# Mutating a helical minibinder against a bacterial Ig-like domain

The target is a bacterial Ig-like domain-containing protein from Bacillota, and the sequence used here may be just one domain of it. Its site combines strands and loops, with hydrophobic side chains lying among polar and acidic ones.

Target sequence: MDTDTAQLSVNGVTVTPQESNYPPNTKRIVFKWKNDTNKQLLCEQSFGIQKKINGKWEDVYPDVAVGFSQEQIILDAHTQITHIYEISKYTNEIPIGQYRVISPVLVPVKKNTYDSQILSGEFPID

The binder is a helical miniprotein of 74 residues.

Starting sequence: SLPLTEEARRLIARMVAIVEGSEAAAEMFLELLRRLRDSPDPERVFREFRKEHPDDPNAIIFVNLMRRLVQLQQ

Co-folded model of the target and the binder:
Amino acid sequence: MDTDTAQLSVNGVTVTPQESNYPPNTKRIVFKWKNDTNKQLLCEQSFGIQKKINGKWEDVYPDVAVGFSQEQIILDAHTQITHIYEISKYTNEIPIGQYRVISPVLVPVKKNTYDSQILSGEFPID
Amino acid sequence: SLPLTEEARRLIARMVAIVEGSEAAAEMFLELLRRLRDSPDPERVFREFRKEHPDDPNAIIFVNLMRRLVQLQQ
Repeated sequence: MDTDTAQLSVNGVTVTPQESNYPPNTKRIVFKWKNDTNKQLLCEQSFGIQKKINGKWEDVYPDVAVGFSQEQIILDAHTQITHIYEISKYTNEIPIGQYRVISPVLVPVKKNTYDSQILSGEFPID
Repeated sequence: SLPLTEEARRLIARMVAIVEGSEAAAEMFLELLRRLRDSPDPERVFREFRKEHPDDPNAIIFVNLMRRLVQLQQ
């Protein structure tokens, strides 16, 4: 078990920020979603934010009643796309720290049946 | 945008696809429905539910879908 960095990820799918760091109270972060698997993935637009505190990921609670688009994003096998996380729709304050977004993805396991997994992507605020 | 009836049907179909694939997901969804039935404040239910299931992809999905369904009933 890899205990150095607890990561929520789907094997073969990476989520990386477009920039290497962001200033405090950044409002939007553009991520690259890269699907190196042989499966078409259905990505949800809903997300959570977590902050690394003492080596553990802890939830950042939203400031508002968060409403996300219900449209799924299709991420085809062996493709990549960009997706924007609207941080300001989740919280007005994001101080210095190490964060990640967590978003659900549906991975097909058989006809009309999906396994729900987490895509996560880290981003530093500094 | 989708007509309200079609949107609700699509949201229900998405939830069904998830719960049919996982007994644990079905149990979680039924608990969320029970809390929504028993509370006059759906947003408090959603916040508490997410707090109790912070890393669970199904909790994120179900809360988002049910929030929209509640809005469509208004």

At the start, the binder's helix 4 rests P57, I60 and I61 on a strand patch that includes target I102, P104 and I118, while binder N64 and R68 reach the loop carrying target F68 and Q70. From helix 1, R14 forms a salt bridge with target E44.

All structures here are predicted, and every verdict on binding is computed from their interfaces, not measured. Each candidate is made from the working design, the best so far, and compared with it.

## 1. R14Y, R50Y and P57R

Together, R14Y, R50Y and P57R are predicted to impair binding severely. The candidate gives up the arginine that pairs with target E44 and the compact proline lying against target P104, S116, Q117 and I118. Binder R50, in helix 3, only grazes the target. The model cannot place the mutant reliably, so its new contacts are unknown, and the starting design stays.

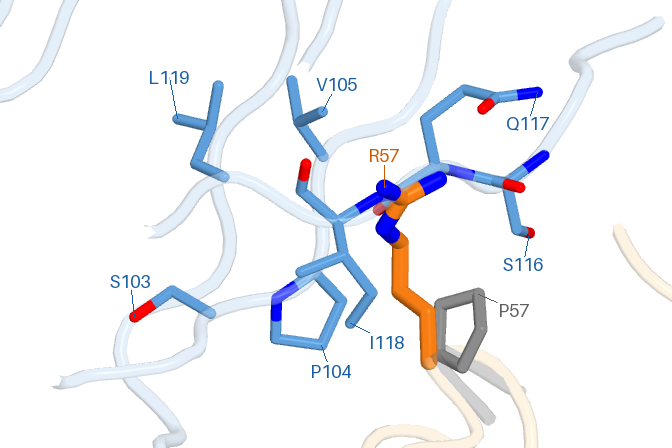
P57R overlaid on the earlier pose near target P104, S116 and I118, with the old side chain gray, the new one orange and target residues blue. Here and below, any dashes link polar atoms that lie close in one sampled model; the description keeps to bonds found in a majority of the models.

## 2. A17L, P57N and R67V

With A17L, P57N and R67V, the candidate is far less likely to bind, by the model. Binder A17 and R67 make only glancing contact with target N112 and V66, respectively, which leaves the well-packed P57 as the main suspect. A polar asparagine may be a poor substitute for its nonpolar ring, but no dependable pose emerges to support that inference.

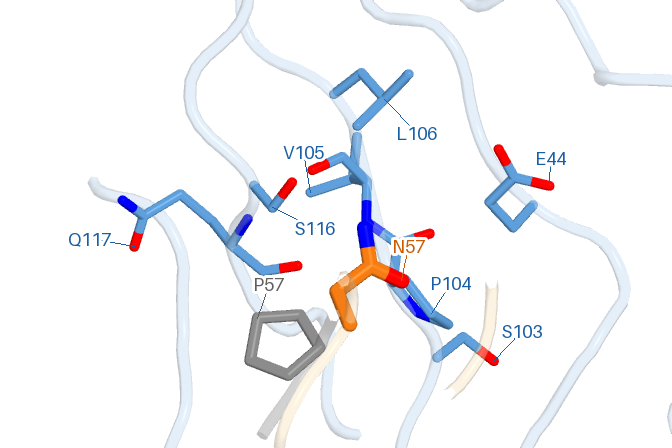
P57N superimposed on the earlier pose, beside target P104, S116 and Q117.

## 3. I18V and D55T

The pair I18V and D55T is predicted to improve binding. In helix 1, the smaller valine keeps isoleucine's contact with target L106. In the loop before helix 4, threonine keeps aspartate's contact with target L8 and also reaches T3. Trading a charge for a methyl-bearing side chain plausibly suits a leucine neighbour, although either mutation could be responsible. Both enter the working design.

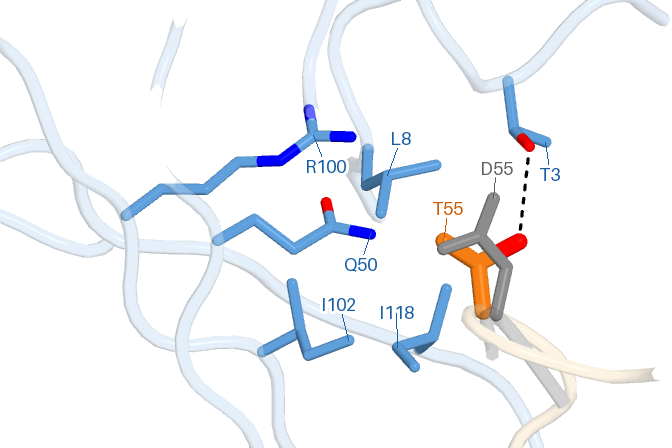
D55T with target T3, L8, I102 and I118.

## 4. L11F, P57K and L65K

Predicted binding is greatly reduced by L11F, P57K and L65K. In the working design, L11 of helix 1 leans on target Q70, and L65 of helix 4 just brushes it. The candidate has no trustworthy placement. A long, charged lysine may fit badly where proline meets the target's strands, though the accompanying mutations again prevent a clean attribution.

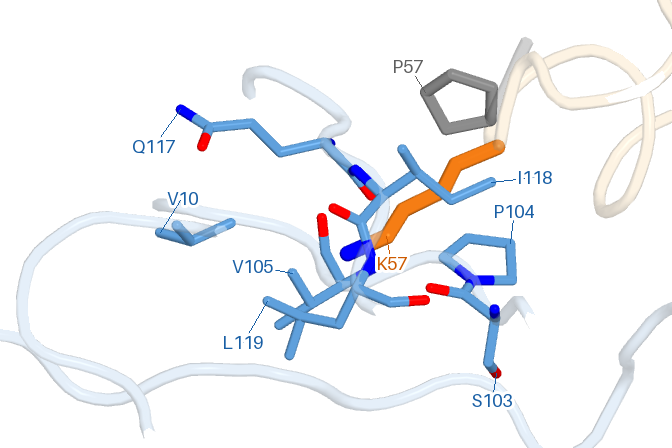
P57K laid onto the earlier pose, near target P104, Q117 and I118.

## 5. A17V, R50A and L65W

A17V, R50A and L65W are expected to hurt binding. Binder V17 preserves the backbone hydrogen bond with target Y114 and adds contact with N112, while binder A50 has no lasting contact. The new W65 packs against target E44 and hydrogen-bonds to it, but R14's salt bridge to that glutamate disappears, along with some helix 4 packing. The tryptophan may be displacing a more valuable partner.

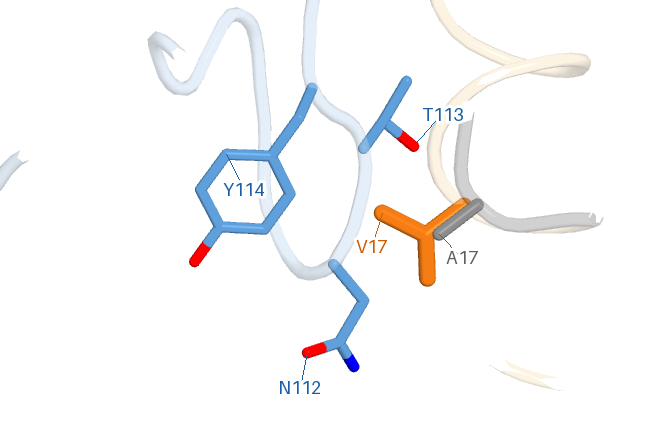
A17V beside target N112, T113 and Y114.

## 6. R14Y, N64L and R67W

After R14Y, N64L and R67W, predicted binding is essentially unchanged. The binder adopts a different pose. Y14 lacks the salt bridge but lies against target E44, P104, V105 and L106, hydrogen-bonding to the V105 backbone. Position 64 moves from target S46, F68 and Q70 to F47, G48, I102 and P104, and binder W67 meets target Y61 and P62. New packing may offset the lost polar contacts, but the working design stays as it is.

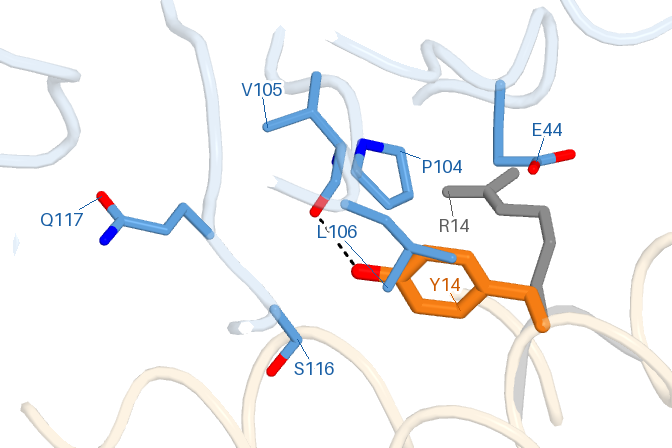
R14Y near target E44, P104, V105 and L106, with the old binder laid onto the new pose.

## 7. P54R and I60W

By the model, P54R and I60W leave the binder about as likely to bind as before. The loop proline touches target D59, whereas R54 forms salt bridges with D4 and D59. W60 covers more of the strand patch than isoleucine and hydrogen-bonds to target S46 and D63. However, binder K51, T55 and P57 each lose packing, which may cancel the gains. Neither mutation is kept.

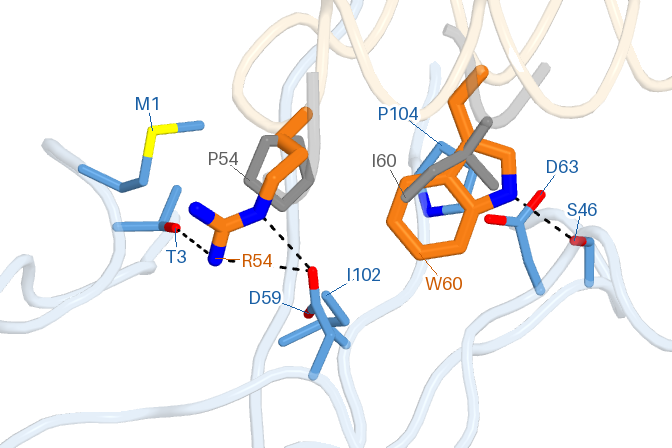
I60W and P54R among target S46, D59, D63, I102 and P104.

## 8. I60F

On its own, I60F is predicted to impair binding. Phenylalanine retains isoleucine's contacts with target S46 and P104 and adds F47, G48, I102 and I118, while binder R50 gains a salt bridge to target D59. Yet binder V18, K51 and P57 lose contact with target L106, Y61 and P104, respectively. In this background, accommodating the ring may unsettle the rest of the interface.

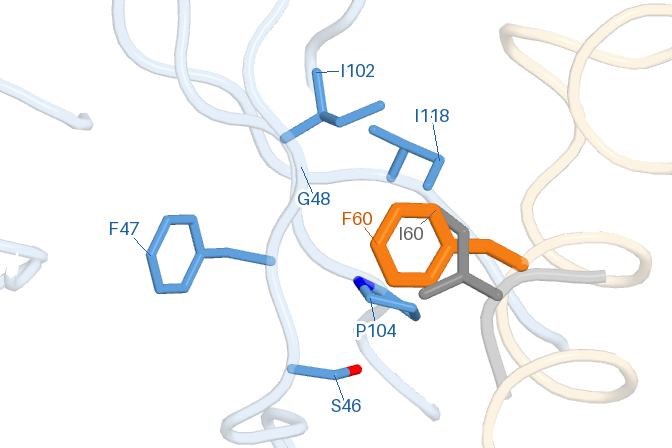
I60F against target S46, F47, G48, I102, P104 and I118.

## 9. T5S, A26R and I60F

Combining T5S, A26R and I60F is expected to help binding. F60 again spreads over the strand patch, this time without the losses elsewhere, and binder I61 gains contact with target L106. Positions 5, in a loop, and 26, in helix 2, have no persistent target contact before or after. Since I60F alone fares worse, one or both evidently matter, though the contacts do not show how. All three are carried forward.

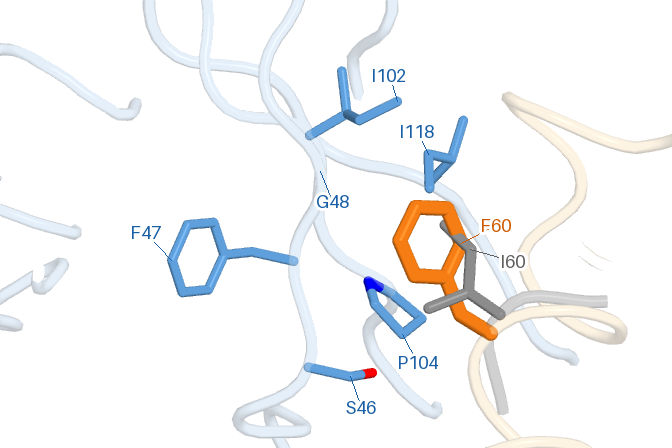
I60F with target F47, G48, I102, P104 and I118 around it.

## 10. F49I

F49I makes no appreciable difference to predicted binding. Neither phenylalanine nor isoleucine at this helix 3 position holds a contact with the target, consistent with a neutral exchange of hydrophobic side chains. The working design keeps F49.

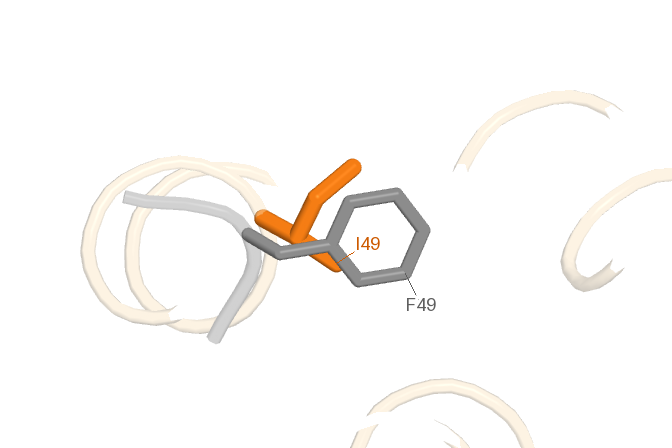
F49I, with no target residue near enough to draw.

## 11. V19I, F49I and V70I

The candidate carrying V19I, F49I and V70I is more likely to bind, by the model. These positions, in helices 1, 3 and 4, do not steadily engage the target in either form, so contacts offer no explanation. Altered packing within the binder is one possibility. F49I is neutral alone, which points to the other mutations or to the combination. All three join the working design.

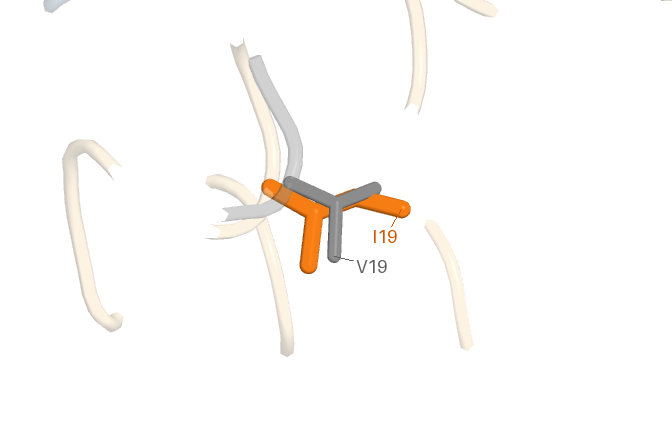
V19I, too far from the target for any of its residues to appear.

## 12. L11V, P57Y and F60R

L11V, P57Y and F60R are expected to hurt binding badly. The pose changes, and binder position 11 leaves target Q70 for Y61. Y57 takes over much of the patch that F60 covered, while R60 moves out to touch target L8 and form a salt bridge with D4. A charged side chain probably suits the hydrophobic patch poorly, and the rearranged contacts do not appear to compensate.

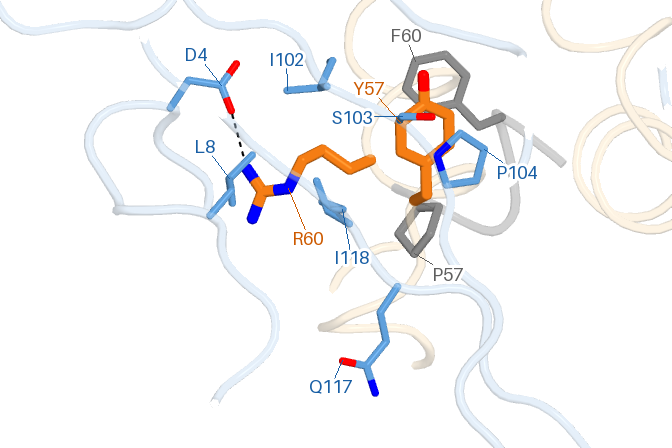
P57Y and F60R with target D4, L8, I102, P104 and I118.

## 13. R14H and R50Y

With R14H and R50Y, predicted binding is sharply reduced. H14 hydrogen-bonds to target E44 and Q72 but loses arginine's salt bridge and its bond to the Q70 backbone. Binder N64 also loses a hydrogen bond to that glutamine. Position 50 goes from marginal contact to no steady contact, so the shorter, mostly neutral histidine is the likelier cause.

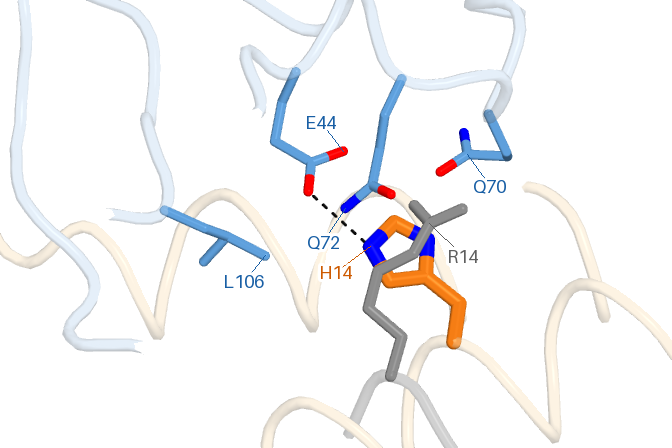
R14H beside target E44, Q70, Q72 and L106.

## 14. M28L

The single mutation M28L is predicted to improve binding. Neither side chain at this helix 2 position maintains contact with the target, but the interface adjusts. Binder A17 and V18 gain packing against target N112 and Y114, and binder N64 switches its hydrogen bond from target Q70 to the F68 backbone. Leucine may subtly reposition the contacting helices. The working design takes up M28L.

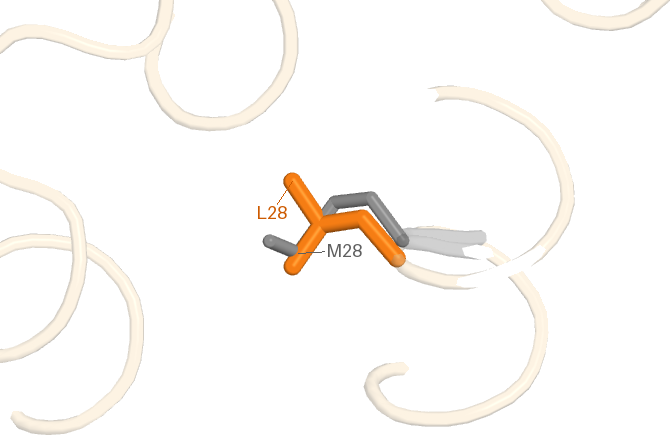
M28L, with no target residue within drawing range.

## 15. L11S, T55K and N64L

L11S, T55K and N64L make the candidate much less likely to bind, by the model. In a shifted pose, S11 hydrogen-bonds to target Q70 in place of packing against it, and K55 leaves target L8 for D4 and T5. L64 touches target S46 and P104, but its side chain cannot replace asparagine's hydrogen bond to F68. Binder A17, V18 and P57 also lose packing. Contacts gained elsewhere seem not to repay these losses.

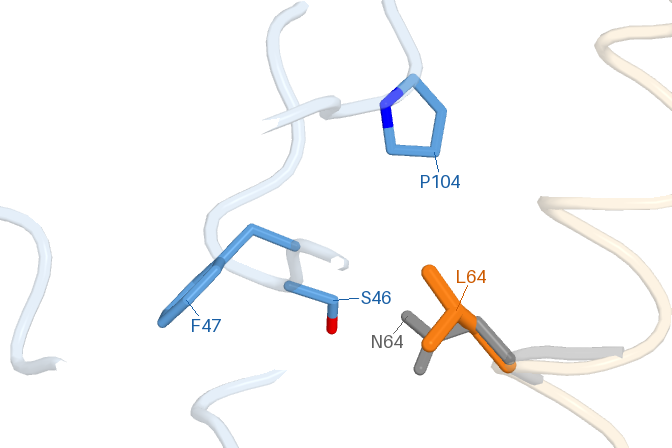
N64L near target S46, F47 and P104, with the old binder superimposed on the new pose.

## 16. R14N

R14N alone is predicted to impair binding drastically. Arginine pairs with target E44, hydrogen-bonds to the Q70 backbone and rests against Q72 and L106. With asparagine, the model finds no convincing pose. This candidate isolates position 14, and it suggests that a short, neutral amide lacks the reach and charge to connect those partners.

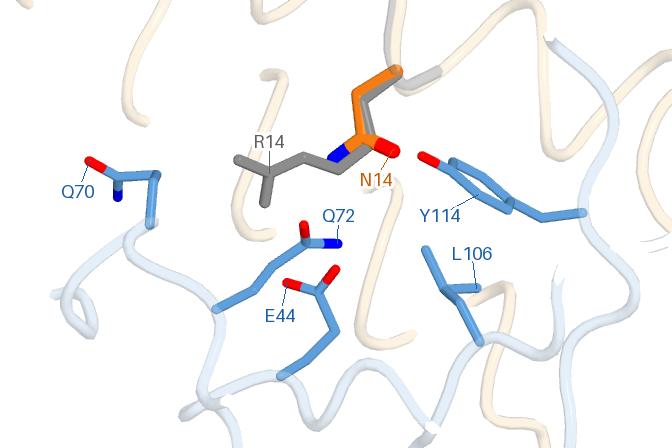
R14N overlaid on the earlier pose, among target E44, Q70, Q72 and L106.

## 17. R14S, R50L and P57S

Predicted binding falls steeply with R14S, R50L and P57S. Binder R50 has no stable target contact to lose, whereas R14 and P57 are both closely engaged. Small, polar serines probably cannot supply arginine's reach or proline's packing, though the pose is too uncertain to inspect. The working design is retained.

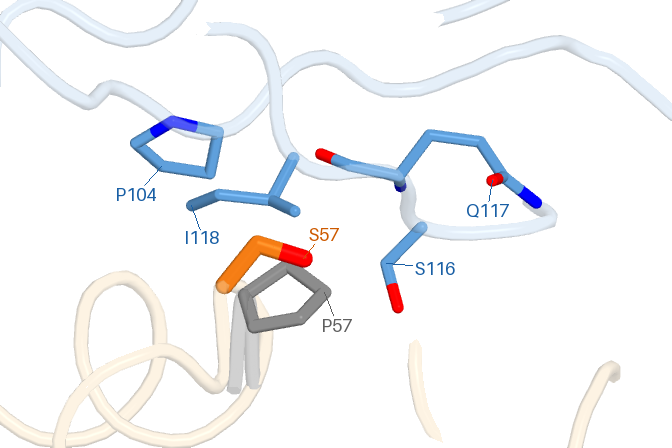
P57S placed on the earlier pose, next to target P104, S116, Q117 and I118.

## The resulting design

The best design overall is candidate 14, which carries T5S, I18V, V19I, A26R, M28L, F49I, D55T, I60F and V70I. Its predicted binding is greatly improved over the start, and its interface is modelled with confidence.

Final sequence: SLPLSEEARRLIARMVAVIEGSEAARELFLELLRRLRDSPDPERVFREIRKEHPTDPNAFIFVNLMRRLIQLQQ

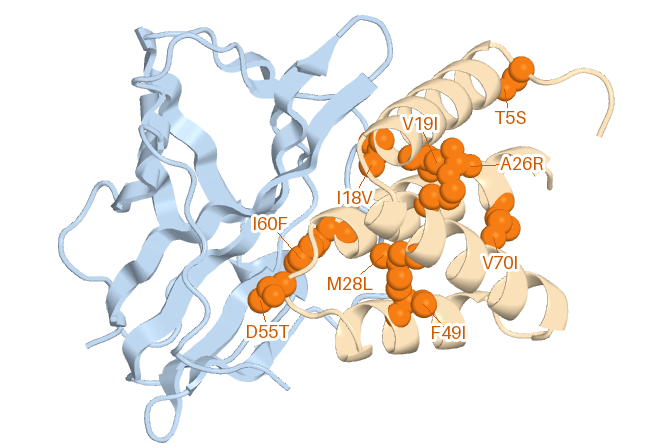
The whole final complex, with the target pale blue, the binder pale orange and side chains that differ from the start as orange spheres.

## What this target wants from a binder

The predictions favor arginine at binder position 14, where a long, positive side chain links target E44 with the Q70 backbone. Tyrosine breaks even there only with other mutations and a different pose. They also favor proline at 57, against target P104 and S116 to I118. Every candidate replacing it fares far worse, although none changes it alone.

On the strand patch, the favored side chains are hydrophobic: I61 and F60, the latter only with accompanying mutations. Around them, the preferred design uses amides for hydrogen bonds, from binder N58 to target S116 and from binder N64 to the target F68 backbone. Modest side chains complete the rim, with binder A17 and V18 against target Y114, binder L11 against target Q70, and binder T55 against target L8.

Conservative hydrophobic mutations away from the interface, such as M28L, can also improve predicted binding. The predictions argue against shortening R14, replacing P57, putting charge on the hydrophobic patch, or adding bulky side chains whose new contacts come at the expense of existing ones.